# Designing an antibody Fv against YkuV

The target was the thiol-disulfide oxidoreductase YkuV from Oceanobacillus.

Target sequence: MQIYDILPDLSKIKALPGSNRSLLLSSGRPVLVIFWSVSCSSCSNFLKQLAEVPEIKSKRVVPILIHIYLDREQVSLSEIKNKLNQLHFDAVSLDDIDDRLAAVFQFRYVPALYLFDKQERLRFKQSGKSSTNLIEQRLKRLLNEK

Starting Fv, numbered sequentially along each chain: VH: EVQLVESGGGLVQPGGSLRLSCAASGFTLSDYNMSWVRQAPGKGLEWVSVILNDGNTHYADSVKGRFTISRHNSKNTLYLQMNSLRAEDTAVYYCARDFDYLDVWGQGTTVTVSS VL: DIVMTQSPSFLSASVGDRVTITCRASQGIDSYLAWYQQKPGKAPKLLIYAADNLESGVPSRFSGSGSGTEFTLTISSLQPEDFATYYCQQRYGFPYLTFGQGTKLEIK

Backbone model:
Amino acid sequence: MQIYDILPDLSKIKALPGSNRSLLLSSGRPVLVIFWSVSCSSCSNFLKQLAEVPEIKSKRVVPILIHIYLDREQVSLSEIKNKLNQLHFDAVSLDDIDDRLAAVFQFRYVPALYLFDKQERLRFKQSGKSSTNLIEQRLKRLLNEK
Amino acid sequence: EVQLVESGGGLVQPGGSLRLSCAASGFTLSDYNMSWVRQAPGKGLEWVSVILNDGNTHYADSVKGRFTISRHNSKNTLYLQMNSLRAEDTAVYYCARDFDYLDVWGQGTTVTVSS
Amino acid sequence: DIVMTQSPSFLSASVGDRVTITCRASQGIDSYLAWYQQKPGKAPKLLIYAADNLESGVPSRFSGSGSGTEFTLTISSLQPEDFATYYCQQRYGFPYLTFGQGTKLEIK
Repeated sequence: MQIYDILPDLSKIKALPGSNRSLLLSSGRPVLVIFWSVSCSSCSNFLKQLAEVPEIKSKRVVPILIHIYLDREQVSLSEIKNKLNQLHFDAVSLDDIDDRLAAVFQFRYVPALYLFDKQERLRFKQSGKSSTNLIEQRLKRLLNEK
Repeated sequence: EVQLVESGGGLVQPGGSLRLSCAASGFTLSDYNMSWVRQAPGKGLEWVSVILNDGNTHYADSVKGRFTISRHNSKNTLYLQMNSLRAEDTAVYYCARDFDYLDVWGQGTTVTVSS
Repeated sequence: DIVMTQSPSFLSASVGDRVTITCRASQGIDSYLAWYQQKPGKAPKLLIYAADNLESGVPSRFSGSGSGTEFTLTISSLQPEDFATYYCQQRYGFPYLTFGQGTKLEIK
């Protein structure tokens, strides 16, 4: 996944229980894709912090959480759902059980963050934890674009 | 205050080597993509190289194989190692921070390659 | 390579004039274009990002427009401090960036 690549079609990726697939309709808003795993020790705190970023909480930026499976592990949908409920992150959640999105994005570590502009072009990518203040500054720049 | 300060420019003979430094202050250098941009006397701007926040590097064809961009995160410093220098490498070299666009520039350091 | 061609290369104008500088891309670049100002002996300064967005601290007399292959920078009422060289830059080809050849704006 390279800067300015188009957001991949997410319509074929399985939504996690209780998630609304309506985000698959174009909204004209920036999109924030975050890869995470229940097995990732740093992901929970990072996602909790992101959930409180005003531009994400207000849905001016569309958040999409994508669960991936680390290293052949077996994790139940119930475990994933329980972790999501603990995050209090109002976002659409997808399950990349077949590694289709992982193969396209090719991140090295989770959490991994991908920020798409209003034209669905990739503007920023990062593997590992990041400052939520820096992420918010990037979101504000994209939201100010015409 | 966000600031970039280049150093290490000077006079060097063709085929010689030189290492440029760019000290960053007011921000963490490894959080950003960082570029070198050069400007030959009386000419326009030419992008030279970038190091991405993930550590991947890219180069303009004109310098590929001769120049190496790197950083030292604990020193908050960007480097450009320039080898096999040619007369056409004579320029002012700027380091620039990439926050989606090149939003912060240093004042430049001059490299003169002359026989 | 994405070639950026500016016109005019040189422009003479008076204080108070409206000035327009054009940048043409060799292929479609959507809106992924920036404008920079460079005064003699100084580093470039970002003016406009994403074709038409004013960078913080830049005077409102500067504006940008365009998409695809044709872009303009406009100064609505030229001030003495605006005499400089202006560069466009595409980012569509990131990480490989290219600049226009520059437009030198001088006092008439």

All structures and binding outcomes described here were predicted by computation, and none was measured.

## CDR-H3 and the target's R123

When the heavy-chain mutation H:D100T was assessed, the variant was predicted to fall far short of the working design, at this point the starting Fv. In CDR-H3, H:D100 had formed a salt bridge with R123, on a strand of the target (target residues carry no prefix), while lying close to the like-charged E145. With threonine there, the complex could not be modelled with confidence. A neutral side chain would relieve the repulsion but also give up the salt bridge, so the result suggested that the attraction mattered more. The aspartate was kept.

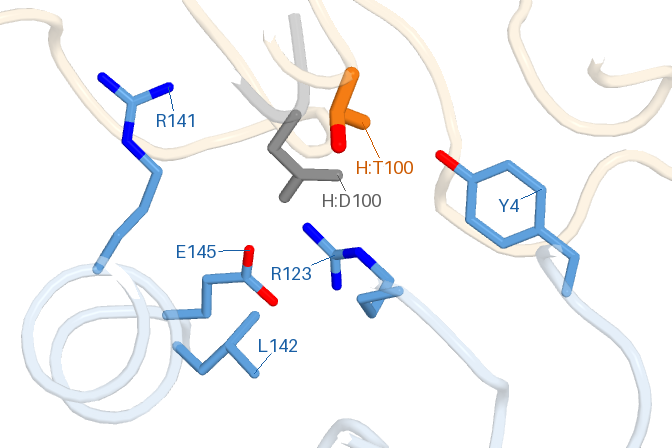
H:D100T, laid onto the earlier design's pose near R123, R141 and E145, with the old side chain in gray, the new one in orange and target residues in blue. These views use one predicted model apiece and draw its polar contacts as dashes; the description keeps to bonds found in a majority of the models.

## The light-chain loops

The predicted affinity of the light-chain variant L:S31N decreased. The serine, in CDR-L1, had only grazed Q119 in a target loop, and the asparagine made no lasting contact at all. So small a change in contacts did not explain the loss, although a larger side chain may have sat less comfortably between L:D30 and L:Y32, both of which engaged the target. The serine stayed.

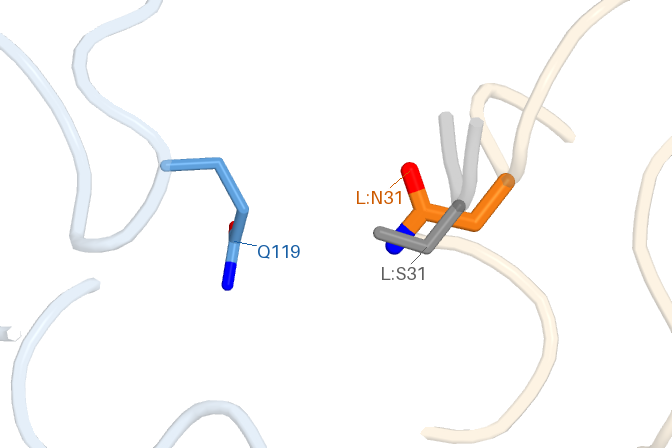
L:S31N and the target's Q119.

Compared with the working design, L:N53V was predicted to bind better. In CDR-L2, the asparagine had rested against E145 near the target's C terminus, whereas the valine lay against the helical residue N144. The nearby framework residue L:Y49 gained a hydrogen bond to N144, and a backbone hydrogen bond from H:F99 to R141 was lost. A compact, nonpolar side chain may have let this edge of the binder settle more closely against the end of the helix. L:N53V was carried forward.

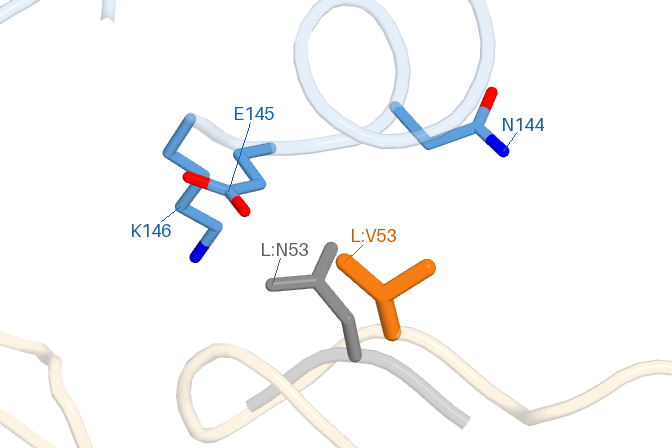
L:N53V beside the target's N144, E145 and K146.

L:Y92D emerged as a probably tighter binder than the working design. The tyrosine, in CDR-L3, had made only glancing contact with Y4 and R121, while the aspartate formed a salt bridge with R121. That arginine had already paired with L:D30 in the starting Fv, but a guanidinium group can engage more than one carboxylate. The gain plausibly came from exchanging a little-used ring for a complementary charge. The working design now carried L:N53V/L:Y92D.

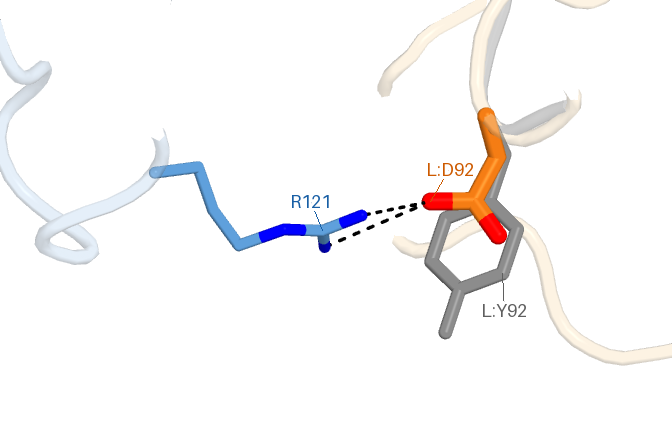
L:Y92D and the target's R121.

## Around R138 and R141

Following H:D98L, the target was expected to be bound far more weakly than by the working design. This CDR-H3 aspartate had only brushed R138, and the leucine found no stable partner, but contacts shifted well beyond the mutation. In CDR-H2, H:N53 lost its hydrogen bond to the backbone of K125, and H:D54 lost its salt bridge to the same lysine. L:R91 stopped packing against Y4, gained a backbone hydrogen bond to it and came near the like-charged R123. A new salt bridge between H:D103 and R141 did not make up the difference.

Such scattered changes suggested that H:D98 helped to shape its loop or orient the binder, a role that its direct contact would not have revealed. It was retained.

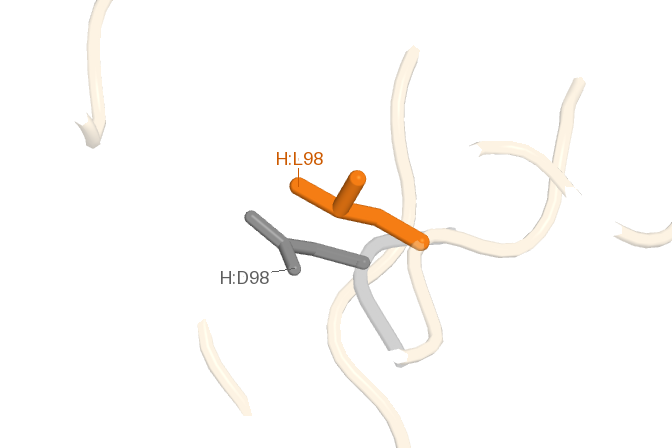
H:D98L, with no target residue near enough to be drawn.

For L:Y49E, the computed verdict was that binding worsened greatly. The framework tyrosine had lain against R141 and hydrogen-bonded to N144. Glutamate still touched R141 and formed a salt bridge with it, but gave up the bond to N144 and brought a negative charge close to E145. Elsewhere, L:R91 lost its hydrogen bond to Y4, while H:D100 moved away from E145. An added salt bridge was therefore no guarantee of improvement. With basic and acidic target residues so close together, a neutral ring bearing a hydroxyl was apparently the better match, and the tyrosine remained.

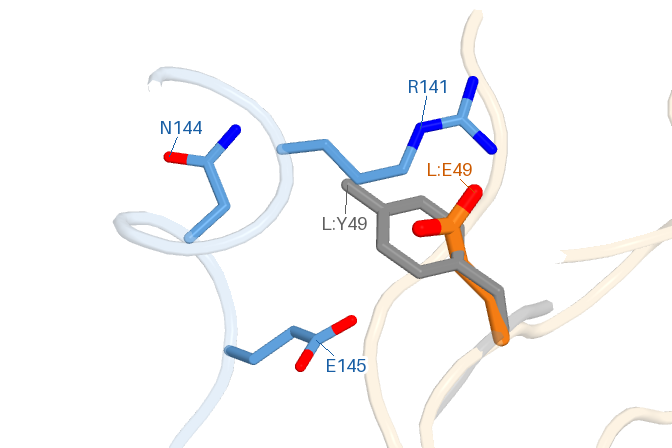
L:Y49E among the target's R141, N144 and E145.

## Positions in CDR-H1 and CDR-L3

On assessment, H:N33S was predicted to perform much like the working design. Neither asparagine nor serine at this CDR-H1 position made a persistent contact with the target, so exchanging one small polar residue for another presumably left the interface undisturbed. The mutation was not adopted.

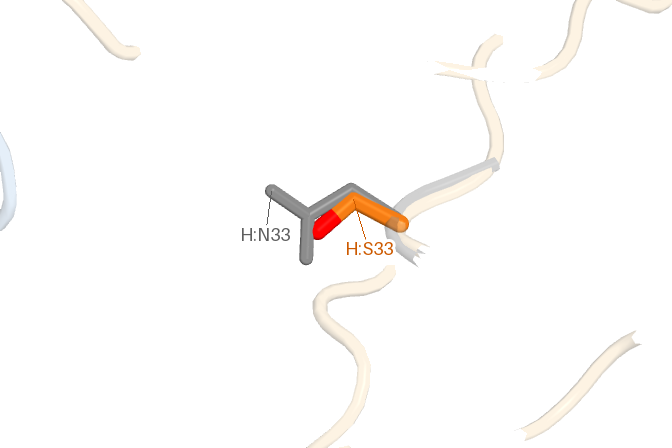
H:N33S, with no target residue within drawing range.

The modelled affinity of the L:Y96K variant was roughly maintained. Replacing an aromatic ring with a flexible, positively charged side chain was a substantial chemical change, yet neither residue engaged the target steadily from this part of CDR-L3. Lying within a CDR did not by itself make a position important for binding. The working design kept its tyrosine.

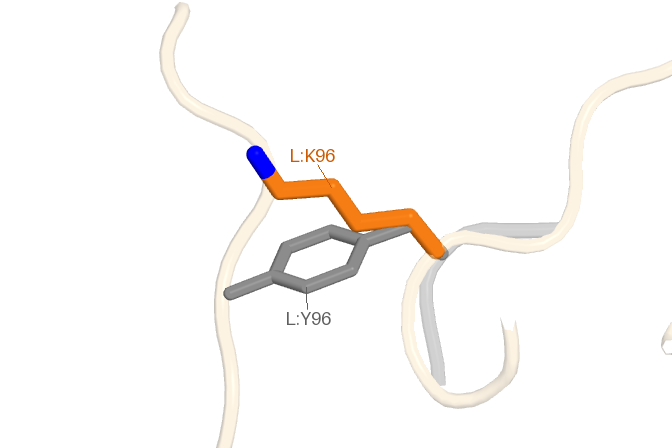
L:Y96K, with no target residue close enough to be shown.

## CDR-L3 and the target's N terminus

Against the working design, L:R91S was predicted to bind far worse. The arginine had both packed against Y4, in the target's N-terminal loop, and formed a hydrogen bond with it. The serine variant yielded no reliable model of the complex, so its contacts could not be read. Serine can form hydrogen bonds, but it was probably too short to stand in for arginine in either role. The mutation was discarded.

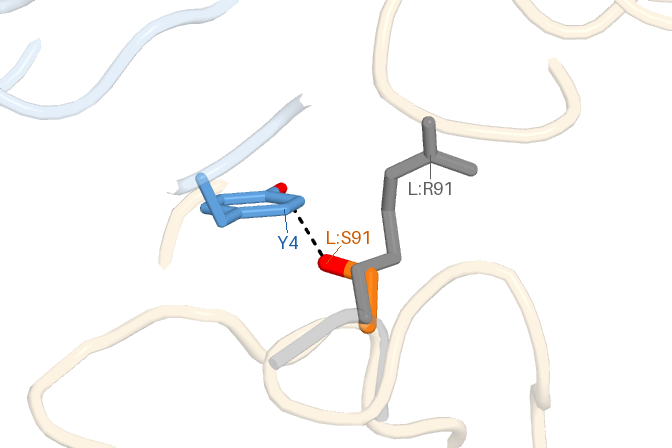
L:R91S and the target's Y4.

L:F94M stood out as probably much looser than the working design. The phenylalanine had covered both I3 and Y4, whereas methionine reached only Y4. Packing was also lost between L:Y32 and Y4, and between H:F99 and L134. In the altered pose, H:D54 lay against K125, and H:D100 packed against R123 and gained a salt bridge with R138, but these additions did not compensate. Although both side chains are hydrophobic, the broad, rigid ring seemed better able to hold the target's N terminus and so steady the wider interface. L:F94 was kept.

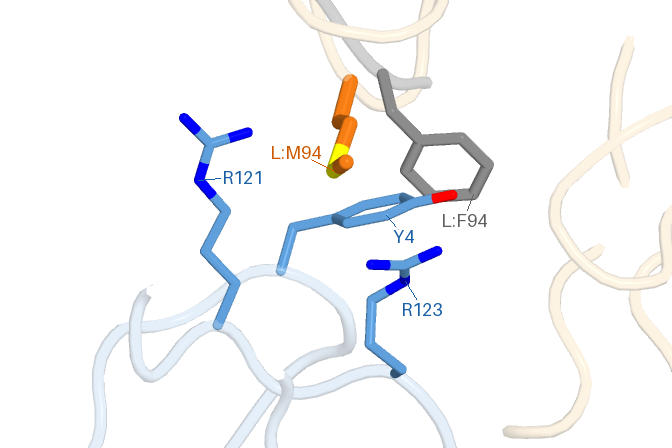
L:F94M near the target's Y4, R121 and R123, with the old binder laid onto the new pose.

With L:R91M in place, the target was expected to be held much less well than by the working design. Methionine preserved the packing against Y4 but not the hydrogen bond. L:Y49 also lost its hydrogen bond to N144, and H:D100 no longer lay near E145. Taken with the serine variant, this suggested that neither a short polar side chain nor a long nonpolar one sufficed. The position appeared to need arginine's combination of reach and a charged, hydrogen-bonding tip, and L:R91 remained.

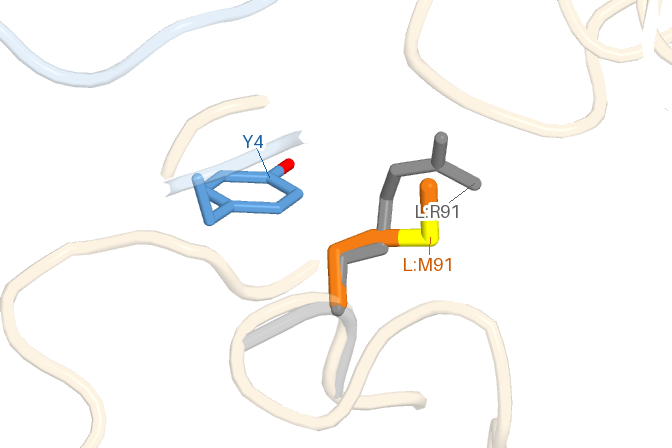
L:R91M and the target's Y4.

## The heavy chain and the target's C-terminal helix

The predicted verdict on H:D31W was weaker binding. The CDR-H1 aspartate had rested against L134 in the target's helix, and tryptophan kept that contact while extending to S131. Across the interface, L:V53 gained contact with E145. Touching more of the target thus brought no benefit, and the contacts gave no clear reason for the decline. The mutation was set aside.

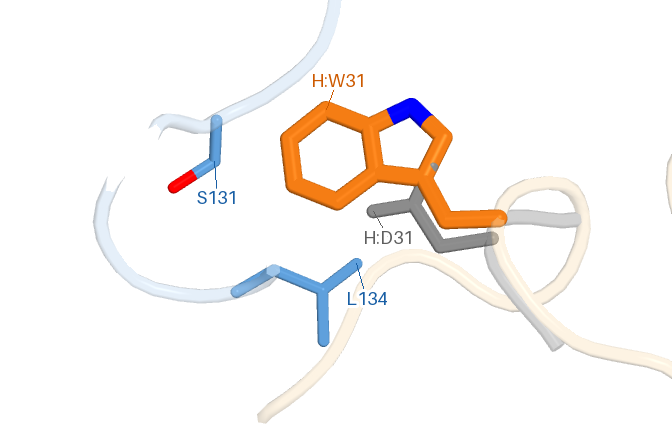
H:D31W beside the target's S131 and L134.

When H:Y101H was evaluated, it was predicted to underperform the working design. The CDR-H3 tyrosine had lightly touched Y4, R123, R141 and E145, while the smaller histidine remained in marginal contact with only R123 and R141. L:Y49 lost its hydrogen bond to N144, and L:V53 picked up contact with E145. The tyrosine may have filled space between these separate parts of the target and supported its neighbours, despite making no strong contact itself. It was retained.

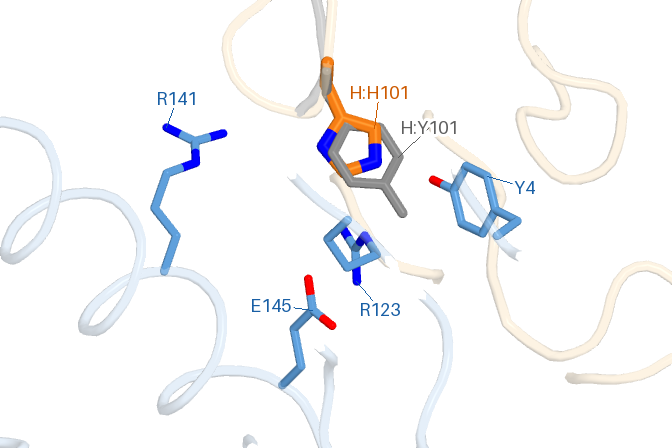
H:Y101H among the target's Y4, R123, R141 and E145.

The H:D31Y variant's computed affinity for the target fell. Tyrosine lay against L134 just as aspartate had, so the contacts again left the outcome unexplained. Both aromatic replacements had added bulk and removed a negative charge near a basic face of the target, and either change could have been responsible. The aspartate stayed.

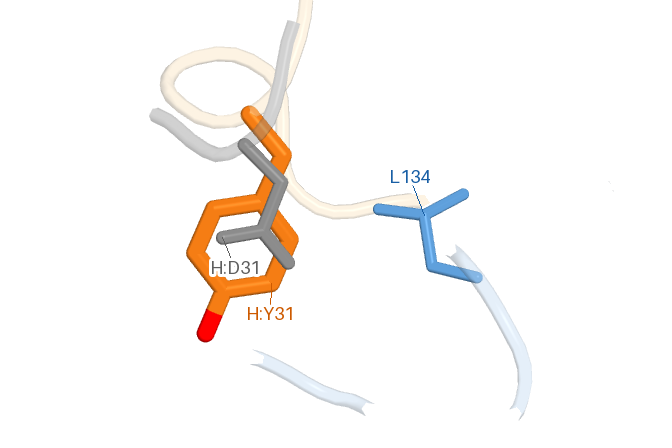
H:D31Y and the target's L134.

Relative to the working design, H:D31E was predicted to bind about equally well. Glutamate kept the contact with L134, and a backbone hydrogen bond with R138 appeared without any clear advantage. The three substitutions together suggested that this position suited an acidic residue of modest size better than a large ring, though they did not separate charge from bulk. The working design was left unchanged.

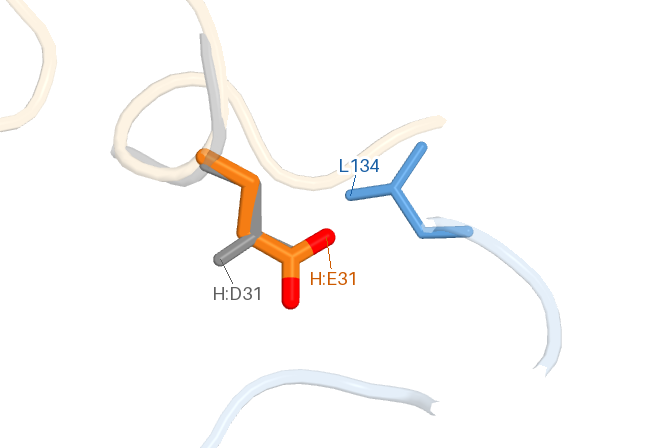
H:D31E and the target's L134.

## The interface as a whole

The best design overall carried L:N53V/L:Y92D. It was predicted to bind far better than the starting Fv, and its interface was modelled with confidence. That model included the backbone hydrogen bond between H:F99 and R141, which had been absent with L:N53V alone, as well as a salt bridge between L:D52 and K146.

Final Fv: VH: EVQLVESGGGLVQPGGSLRLSCAASGFTLSDYNMSWVRQAPGKGLEWVSVILNDGNTHYADSVKGRFTISRHNSKNTLYLQMNSLRAEDTAVYYCARDFDYLDVWGQGTTVTVSS VL: DIVMTQSPSFLSASVGDRVTITCRASQGIDSYLAWYQQKPGKAPKLLIYAADVLESGVPSRFSGSGSGTEFTLTISSLQPEDFATYYCQQRDGFPYLTFGQGTKLEIK

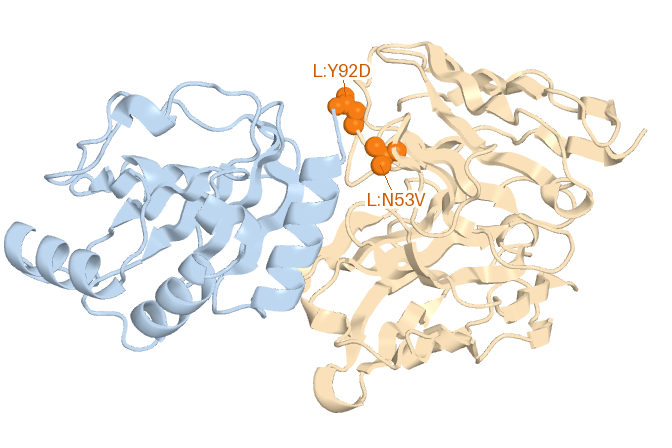
The whole final complex, with the target in pale blue, the binder in pale orange and the side chains changed by L:N53V/L:Y92D as orange spheres.

The predictions favored a binder that met the target's basic residues with well-placed acids: H:D100 for R123, and L:D92 alongside L:D30 for R121. H:D54, L:E55 and L:D52 paired in the same way with K125, R141 and K146, although they were never varied. At the N terminus, the preference was for an aromatic ring at L:F94 to cover I3 and Y4, and for the long, hydrogen-bonding L:R91 against Y4. Along the helix, where H:F99 stretched from L134 to R141, the predictions favored tyrosine at L:Y49, a compact nonpolar residue at L:V53 and an acid at H:D31. The lightly contacting H:D98, H:Y101 and L:S31 were best left alone, whereas H:N33 and L:Y96 each tolerated the one change tried.

The changes to avoid, according to the models, were removing the acids of CDR-H3, trimming the side chains that held I3 and Y4, placing large rings at H:D31, and replacing L:Y49 with an acid that reached R141 only by also approaching E145.